Scientist: The target is an endo-arabinase from Bacteroidota: MKKIFFLLLFSVSIGFAQSEEEAIIALLEKESATWRSGDIKAHADCWSIKPYSRILVSTQQGNSIDVPPAIMLNPPANMMGNGGTSKNSNYKMNINGANAWVSHDEESTTQEGITSYTYELRILEKIDGEWKLVGQSIHPRKIE

The starting binder is this nanobody, numbered sequentially along its chain: EVQLVESGGGLVQAGGSLRLSCVASGINANVYFVAWYRQPPGNERDWVATINLVEPRVADSVKGRFTVSRDNAKNTLYLQMNSLEPEDTATYYCWDFVKNIWGQGTLVTVSS

Here is the predicted structure of the unmutated complex.
């Protein structure tokens, strides 16, 4: 009886381990996927908008847009996607306590098969045990 | 104090093309958060196209035929409409969804 109890304890302990890096990647992939799918509530849940939050977007024409951060909480549905896929890659991150900054690449393919490519810088804070986005900067990148 | 003015509508035969313009004017005018809508006769306004933060988006009914673009120096949003069909007949509006401002519209009539 005691030997069986010990085996169950070890199995349960292994199954619950998750790194902070894995948690941050899961949040960022959820945010990218819900933006493309148009799931307003699930996308908004990835964000915690603060007085210092900034969302900056470069256009392919070279302009910079200072996006009102409240858009991340309640975007017009037609601003979001309607299907397709996203792929985040090339993650680089620095995690310091309850703060993190992360860069990654993103490929976003519409339901119609049109692909766009960006470099993304993400700023996160851990709030009540969960990682949330508090800011970002998005930059188009060329492939070729 | 920001105004949106559409232009470029008219009568065109099926299979033809038109280019609509939406010009923003006034203090702090821009077209970063401006979308195209259309209202077919006797119907509600339907979304047509927008440029979200990174990429253009168009409604399924017009994909492959309509494209949206922006000239930030001129505060102008464009809608290029190709391969027009009679079902595209509508008044076309632009809407700033941050400021909640509509233009007056431009009529597009596609004849068979």
């Amino acid at each position: 009886m005691k030997k069986i109890f010990f085996l169950l304890l070890f199995s349960v302990s292994i199954g619950f381990a998750q790194s902070e890096e894995e948690a941050i990647i899961a949040l960022l992939e959820k945010e990218s996927a819900t933006w493309r799918s148009g799931d307003i509530k699930a996308h908004a849940d990835c964000w915690s908008i603060k007085p210092y939050s900034r969302i900056l977007v470069s256009t392919q024409q070279g302009n910079s847009i200072d996006v009102p951060p409240a858009i991340m909480l309640n975007p017009p549905a037609n601003m979001m996607g309607n299907g397709g896929t996203s792929k985040n890659s090339n993650y680089k991150m620095n995690i310091n306590g309850a703060n993190a900054w992360v860069s990654h690449d993103e490929e976003s393919t519409t339901q119609e098969g049109i692909t766009s490519y960006t470099y993304e810088l993400r700023i996160l804070e851990k709030i009540d045990g969960e990682w949330k986005l508090v800011g970002q900067s998005i930059h188009p990148r060329k492939i070729e | 104090e920001v105004q949106l003015v559409e232009s470029g509508g008219g009568l065109v035969q099926a299979g033809g093309s038109l280019r609509l313009s939406c010009v923003a004017s006034g203090i702090n005018a821009n077209v970063y958060f401006v979308a195209w809508y259309r209202q077919p006769p006797g119907n509600e306004r339907d979304w047509v196209a927008t440029i979200n933060l990174v990429e253009p988006r168009v409604a399924d009914s017009v994909k492959g035929r309509f494209t949206v673009s922006r000239d930030n120096a001129k505060n102008t949003l464009y809608l290029q409409m190709n391969s027009l069909e009679p079902e595209d007949t509508a008044t076309y509006y632009c809407w700033d969804f941050v400021k909640n401002i509509w233009g007056q519209g431009t009529l597009v009539t596609v004849s068979s």

Colleague: All structures and binding effects here are computed predictions, not measurements.

Scientist: Would the Glu55His/Phe97Lys design bind less well than the starting nanobody?

Colleague: Yes, far less well in the prediction, so the start remains our baseline. Glu55 in CDR2 only grazes the target, while Phe97 in CDR3 rests against target Pro76 and Met79. The mutant has no reliable placement. A charge on that nonpolar patch is a plausible cause, though the mutations aren't separated.

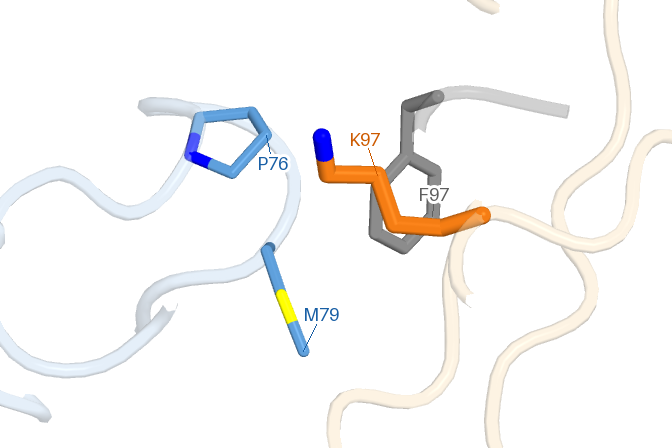
Phe97Lys beside target Pro76 and Met79, with the old side chain gray, the new one orange and target residues blue. The close-ups each come from a single predicted structure, whose polar contacts are dashed; a bond that most other predictions lack is treated as absent in the text.

Scientist: How would Asn52Val/Val54Glu change the interaction?

Colleague: It is predicted to strengthen it, and both mutations enter the baseline. In CDR2, Val52 gives up asparagine's hydrogen bond to the backbone of target Met79 but still lies against that residue. Position 54 stays marginal, brushing target Thr59, Gln60 and Gln61 instead of Val57. The binder shifts, bringing its Tyr32 onto target Thr59 but losing other contacts, so the gain has no clear source.

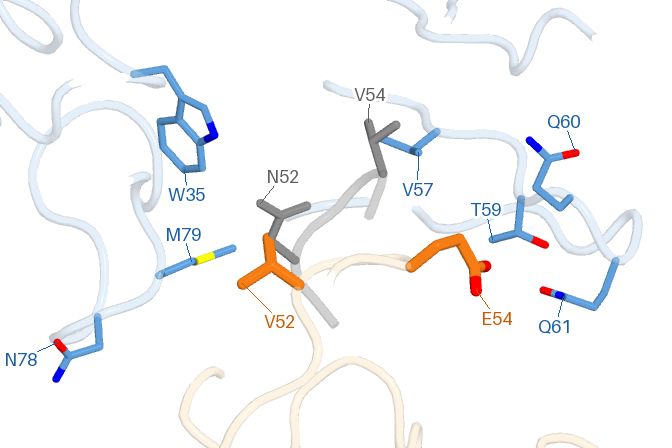
Asn52Val/Val54Glu with target Val57, Thr59, Gln60, Gln61 and Met79.

Scientist: Does Glu55Ser/Val98Ile enhance binding?

Colleague: No, predicted binding is about the same, and the baseline stays. Glu55 now has a salt bridge to target Arg36, which serine loses. In CDR3, Ile98 keeps valine's contact with target Pro68 and adds Val67. Either the bridge is dispensable or the extra packing offsets its loss.

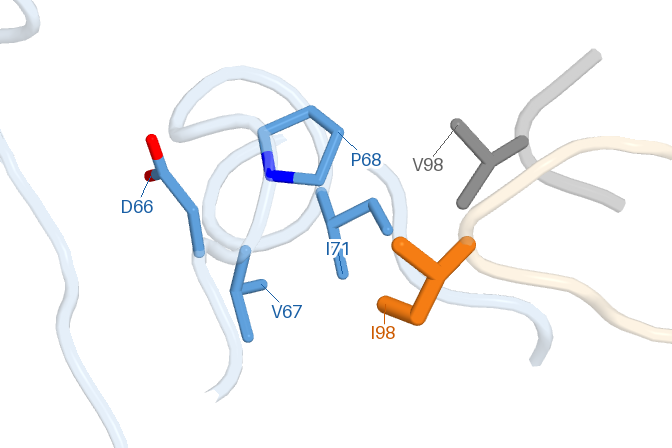
Val98Ile near target Asp66, Val67, Pro68 and Ile71.

Scientist: Briefly, Glu55Lys and binding?

Colleague: It impairs predicted binding, so Glu55 stays. Lysine trades the bridge to target Arg36 for one to Glu106, and the binder moves, breaking the bridge between its framework Lys63 and target Glu112. Repulsion from Arg36 may drive that move.

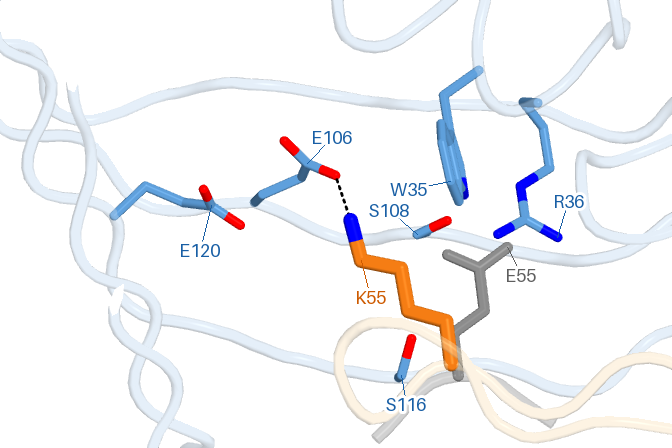
Glu55Lys near target Arg36 and Glu106, with the old binder laid onto the new pose.

Scientist: If you tried Trp95Phe/Val98Met, what would you anticipate?

Colleague: A large decline in modelled binding, so neither is kept. In the baseline, these CDR3 residues meet target prolines, Trp95 at Pro76 and Val98 at Pro68. The mutant yields no trustworthy complex to show what goes amiss.

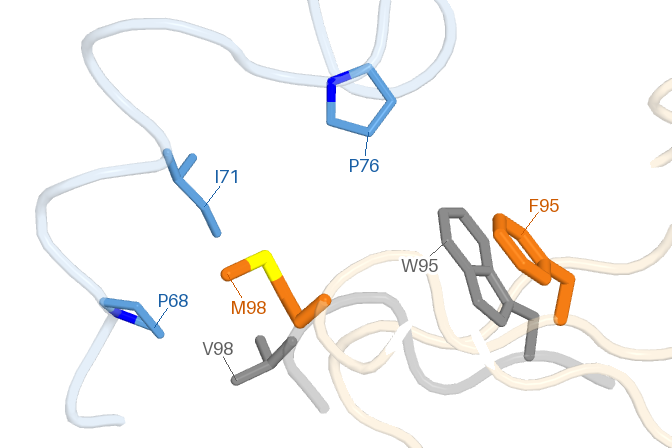
Trp95Phe/Val98Met with target Pro68, Ile71 and Pro76.

Scientist: Would Trp95Phe/Val98Trp bind less well than the baseline?

Colleague: Yes, it is predicted to bind far less well and is dropped. The same proline contacts are at stake, and again no dependable arrangement emerges. Phe95 is common to both designs, but tryptophan could also be too bulky at 98.

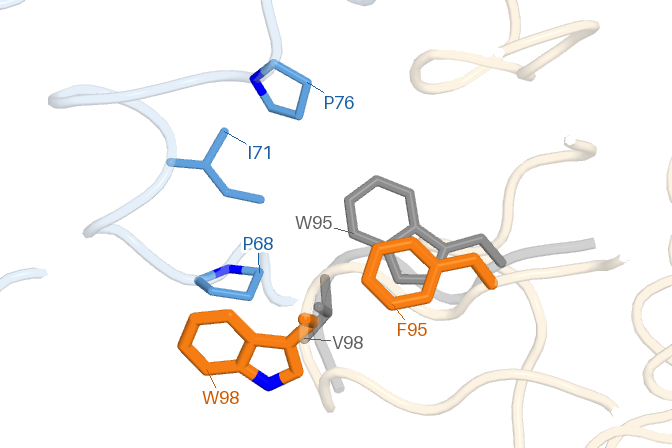
Trp95Phe/Val98Trp with target Pro68, Ile71 and Pro76.

Scientist: How would Tyr32Leu/Val98Asn change the interaction?

Colleague: It is expected to weaken it greatly, so the baseline holds. Tyr32 in CDR1 lies against target Thr59 and Ile65, whereas the mutant's position is uncertain. Losing the ring, or putting a polar amide beside target Pro68, could be responsible.

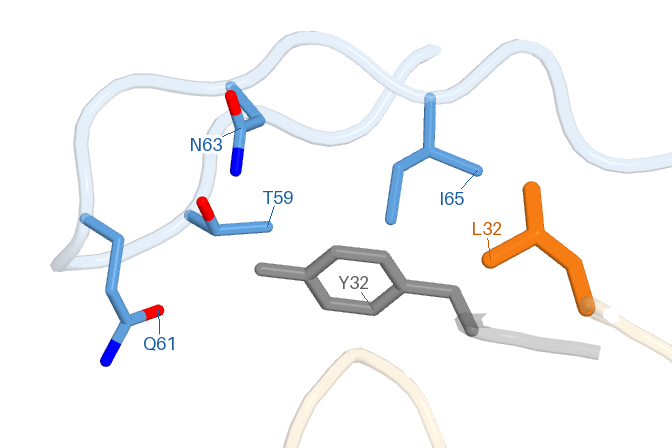
Tyr32Leu among target Thr59, Gln61, Asn63 and Ile65.

Scientist: Does Val98Leu alone enhance binding?

Colleague: No, computed binding is essentially unaltered, and Val98 stays. Leucine reaches beyond target Pro68 to Val67 and Ile71, and framework hydrogen bonds appear. Valine seems to supply enough nonpolar surface already.

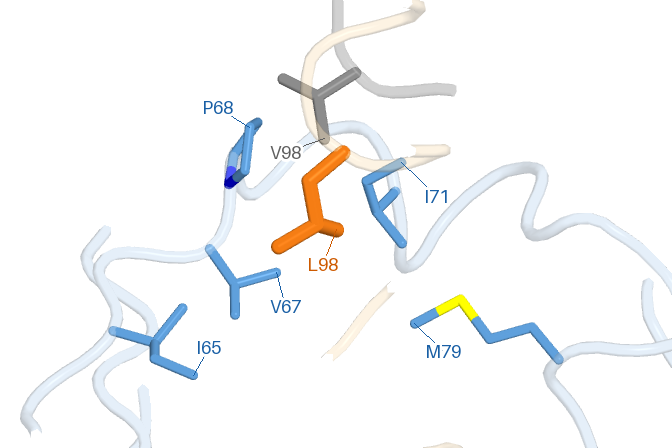
Val98Leu beside target Val67, Pro68 and Ile71.

Scientist: In brief, Arg57Gln and binding?

Colleague: It severely impairs predicted binding and isn't kept. Arg57 in CDR2 hydrogen-bonds to the backbone of target Asn78 and Met80, and with glutamine no convincing complex forms. The shorter, neutral side chain probably cannot replace those bonds.

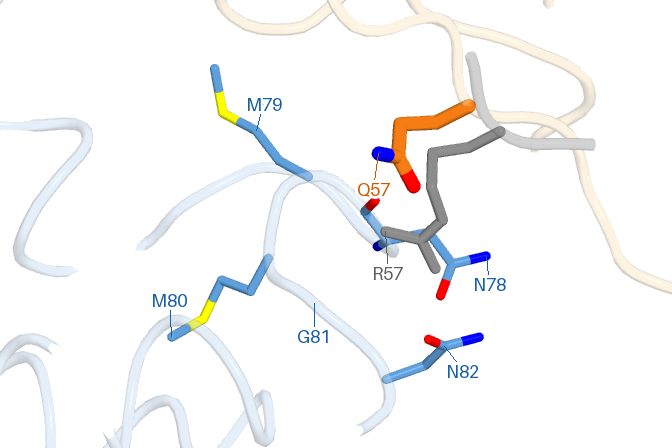
Arg57Gln by the target loop from Asn78 to Asn82.

Scientist: What would you anticipate from Pro56Phe?

Colleague: A large improvement in predicted binding, making it the new baseline. Neither residue touches the target consistently, so direct contact doesn't explain it. Elsewhere, binder Asn30 gains target Ile65, and binder Phe33 gains target Met79. Replacing the rigid proline may let CDR2 and its neighbours settle differently.

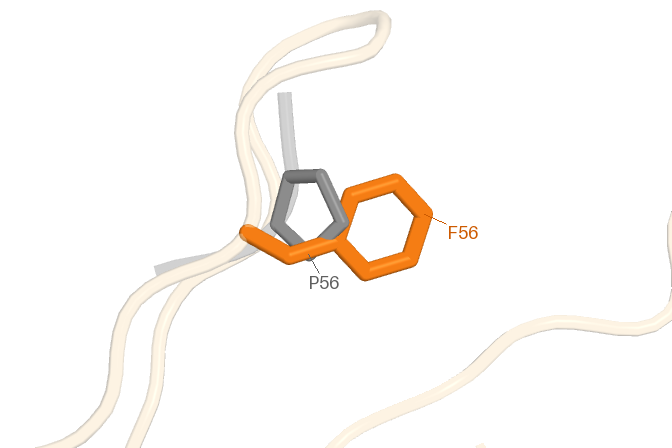
Pro56Phe, with no target residue close enough to be drawn.

Scientist: Would Trp95Met/Phe97Trp bind less well than that baseline?

Colleague: No, it is predicted to bind better, and both mutations carry forward. Met95 lets go of target Pro76, while Trp97 keeps phenylalanine's contacts with Pro76 and Met79 and adds Asn78. Binder Tyr32 and Thr50 gain hydrogen bonds to target Asn63 and the Asn78 backbone, respectively. The broader ring may cover this loop better, but neither mutation is tested alone.

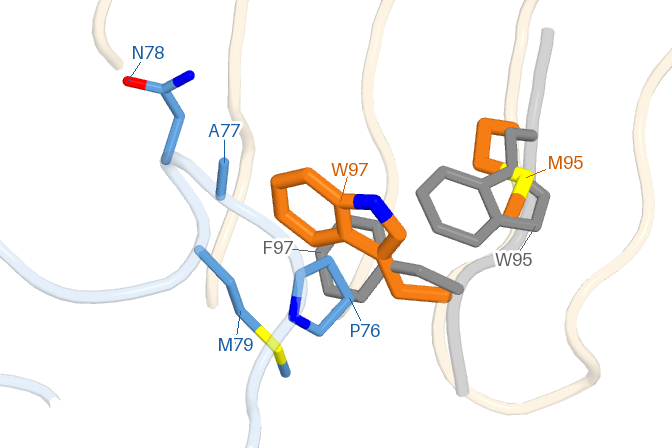
Trp95Met/Phe97Trp with target Pro76, Ala77, Asn78 and Met79.

Scientist: How would Glu55Tyr/Trp97Val change the interaction?

Colleague: It would sharply weaken modelled binding, so it is set aside. Tyr55 still touches target Thr110 but loses the Arg36 salt bridge, and Val97 retains only target Pro76. Both the lost charge and the smaller surface may matter.

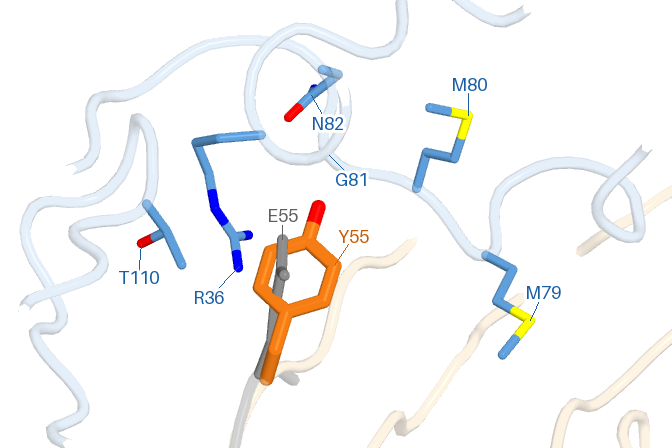
Glu55Tyr near target Arg36 and Thr110.

Scientist: Does Glu55Thr/Trp97Gln enhance binding?

Colleague: No, it greatly reduces predicted binding, leaving the baseline unchanged. Thr55 likewise keeps target Thr110 without the bridge. Gln97 hydrogen-bonds to target Asn78 and touches Met79 but loses Pro76, suggesting that a polar bond is a poor substitute for a ring against proline.

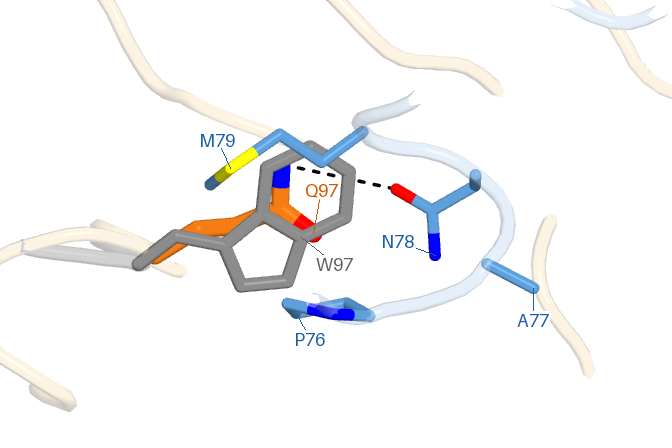
Trp97Gln by the target loop from Pro76 to Met79.

Scientist: Briefly, Phe33Tyr and binding?

Colleague: No appreciable predicted effect, so Phe33 stays. This CDR1 ring still meets target Ile65, Val67 and Met79, losing only Val57. The nonpolar patch apparently accepts either aromatic side chain.

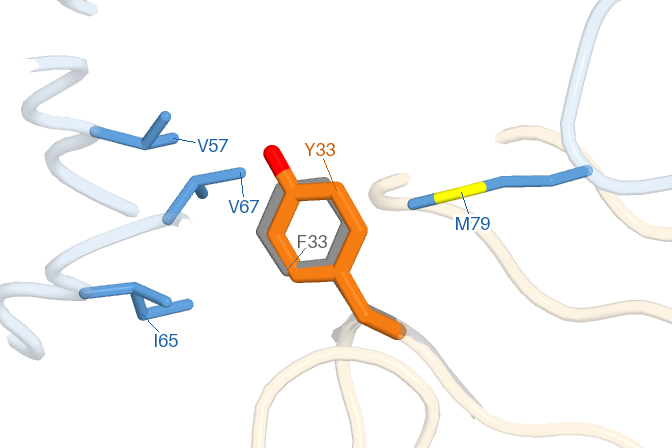
Phe33Tyr among target Val57, Ile65, Val67 and Met79.

Scientist: If you tried Glu55Asn/Trp97Val, what would you expect?

Colleague: A steep decline in computed binding, so neither is adopted. Asn55 touches target Thr110 but lacks the Arg36 bridge, and Val97 merely skims the loop that tryptophan covers. The hydrogen bonds recently gained by binder Tyr32 and Thr50 also disappear. Valine looks too small, although position 55 again shares suspicion.

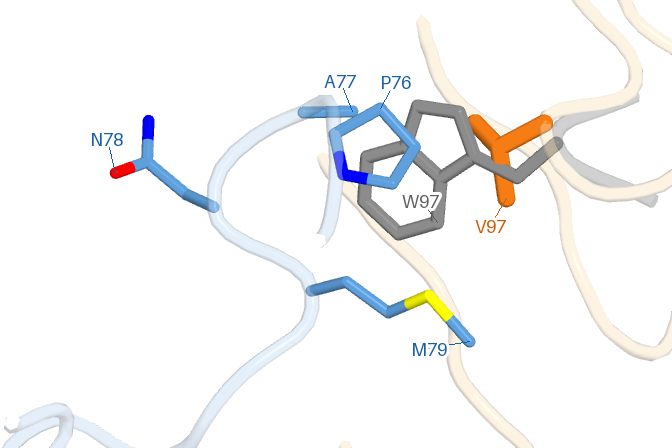
Trp97Val with target Pro76, Ala77, Asn78 and Met79.

Scientist: Would Phe33Gly/Thr50Ser bind less well than the baseline?

Colleague: Yes, far less well by prediction, and it is discarded. Gly33 has no side chain to cover the nonpolar patch, and Ser50 in CDR2 loses the bond to target Asn78's backbone. Binder Tyr32 leaves its polar partners for target Val57 and Val67, perhaps filling the vacancy.

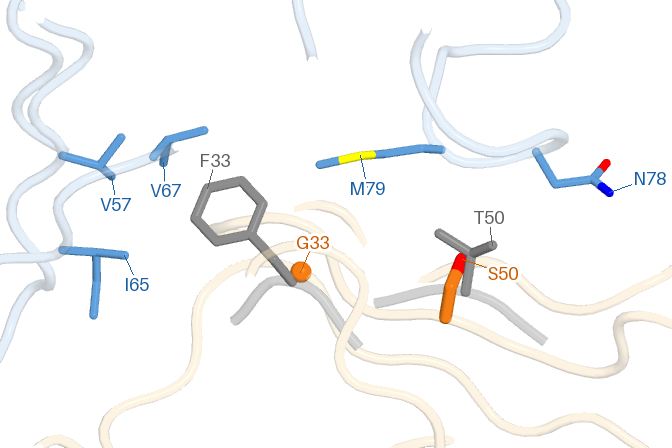
Phe33Gly/Thr50Ser with target Val57, Ile65, Val67, Asn78 and Met79.

Scientist: How would Tyr32Gly/Arg57Lys change the interaction?

Colleague: It is predicted to weaken it greatly, so the baseline stands. Gly32 loses tyrosine's packing and its hydrogen bonds to target Gln61 and Asn63, scarcely reaching Ile65. Lys57 preserves the backbone bonds to target Asn78 and Met80 but loses Asn82. That points toward the missing tyrosine without clearing lysine.

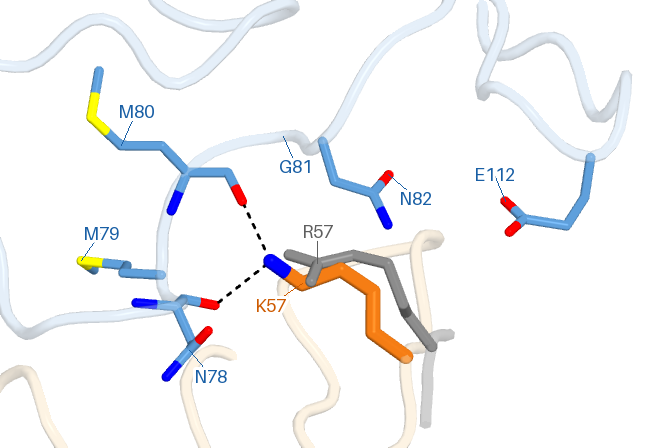
Arg57Lys near target Asn78, Met80, Asn82 and Glu112.

Scientist: Which design is best overall?

Colleague: Asn52Val/Val54Glu/Pro56Phe/Trp95Met/Phe97Trp, which has a confidently modelled interface and far better predicted binding than the start: EVQLVESGGGLVQAGGSLRLSCVASGINANVYFVAWYRQPPGNERDWVATIVLEEFRVADSVKGRFTVSRDNAKNTLYLQMNSLEPEDTATYYCMDWVKNIWGQGTLVTVSS

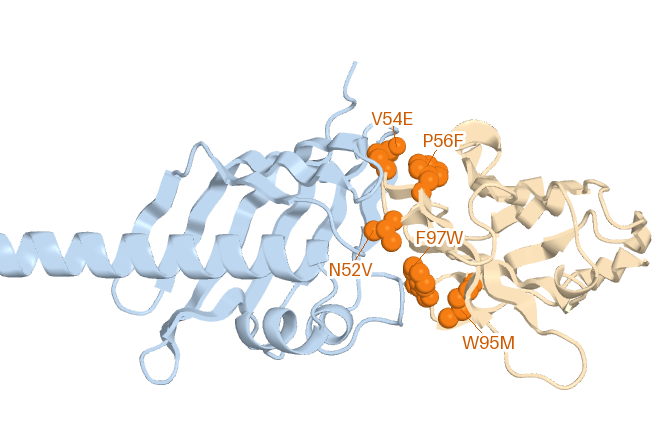
The whole final complex, target pale blue and binder pale orange, with side chains that differ from the start as orange spheres.

Scientist: What does this target want from a binder?

Colleague: The predictions favor aromatic rings at binder positions 32, 33 and 97. Tyr32 combines packing on target Thr59 and Ile65 with hydrogen bonds to Gln61 and Asn63. Phenylalanine or tyrosine at 33 covers target Ile65, Val67 and Met79, and Trp97, introduced with Met95, spans target Pro76, Asn78 and Met79.

Around that core, they favor Arg57 reaching the target's backbone, Val52 together with Glu54, and phenylalanine over proline at 56, apparently for indirect reasons. Glu55 suits target Arg36, though serine is tolerated alongside Ile98. Position 98 accepts valine, leucine or isoleucine.

They disfavor lysine at 55 and glutamine at 57. With less certainty, because those mutations come in pairs, they also argue against phenylalanine at 95 and against removing the ring at 32, 33 or 97.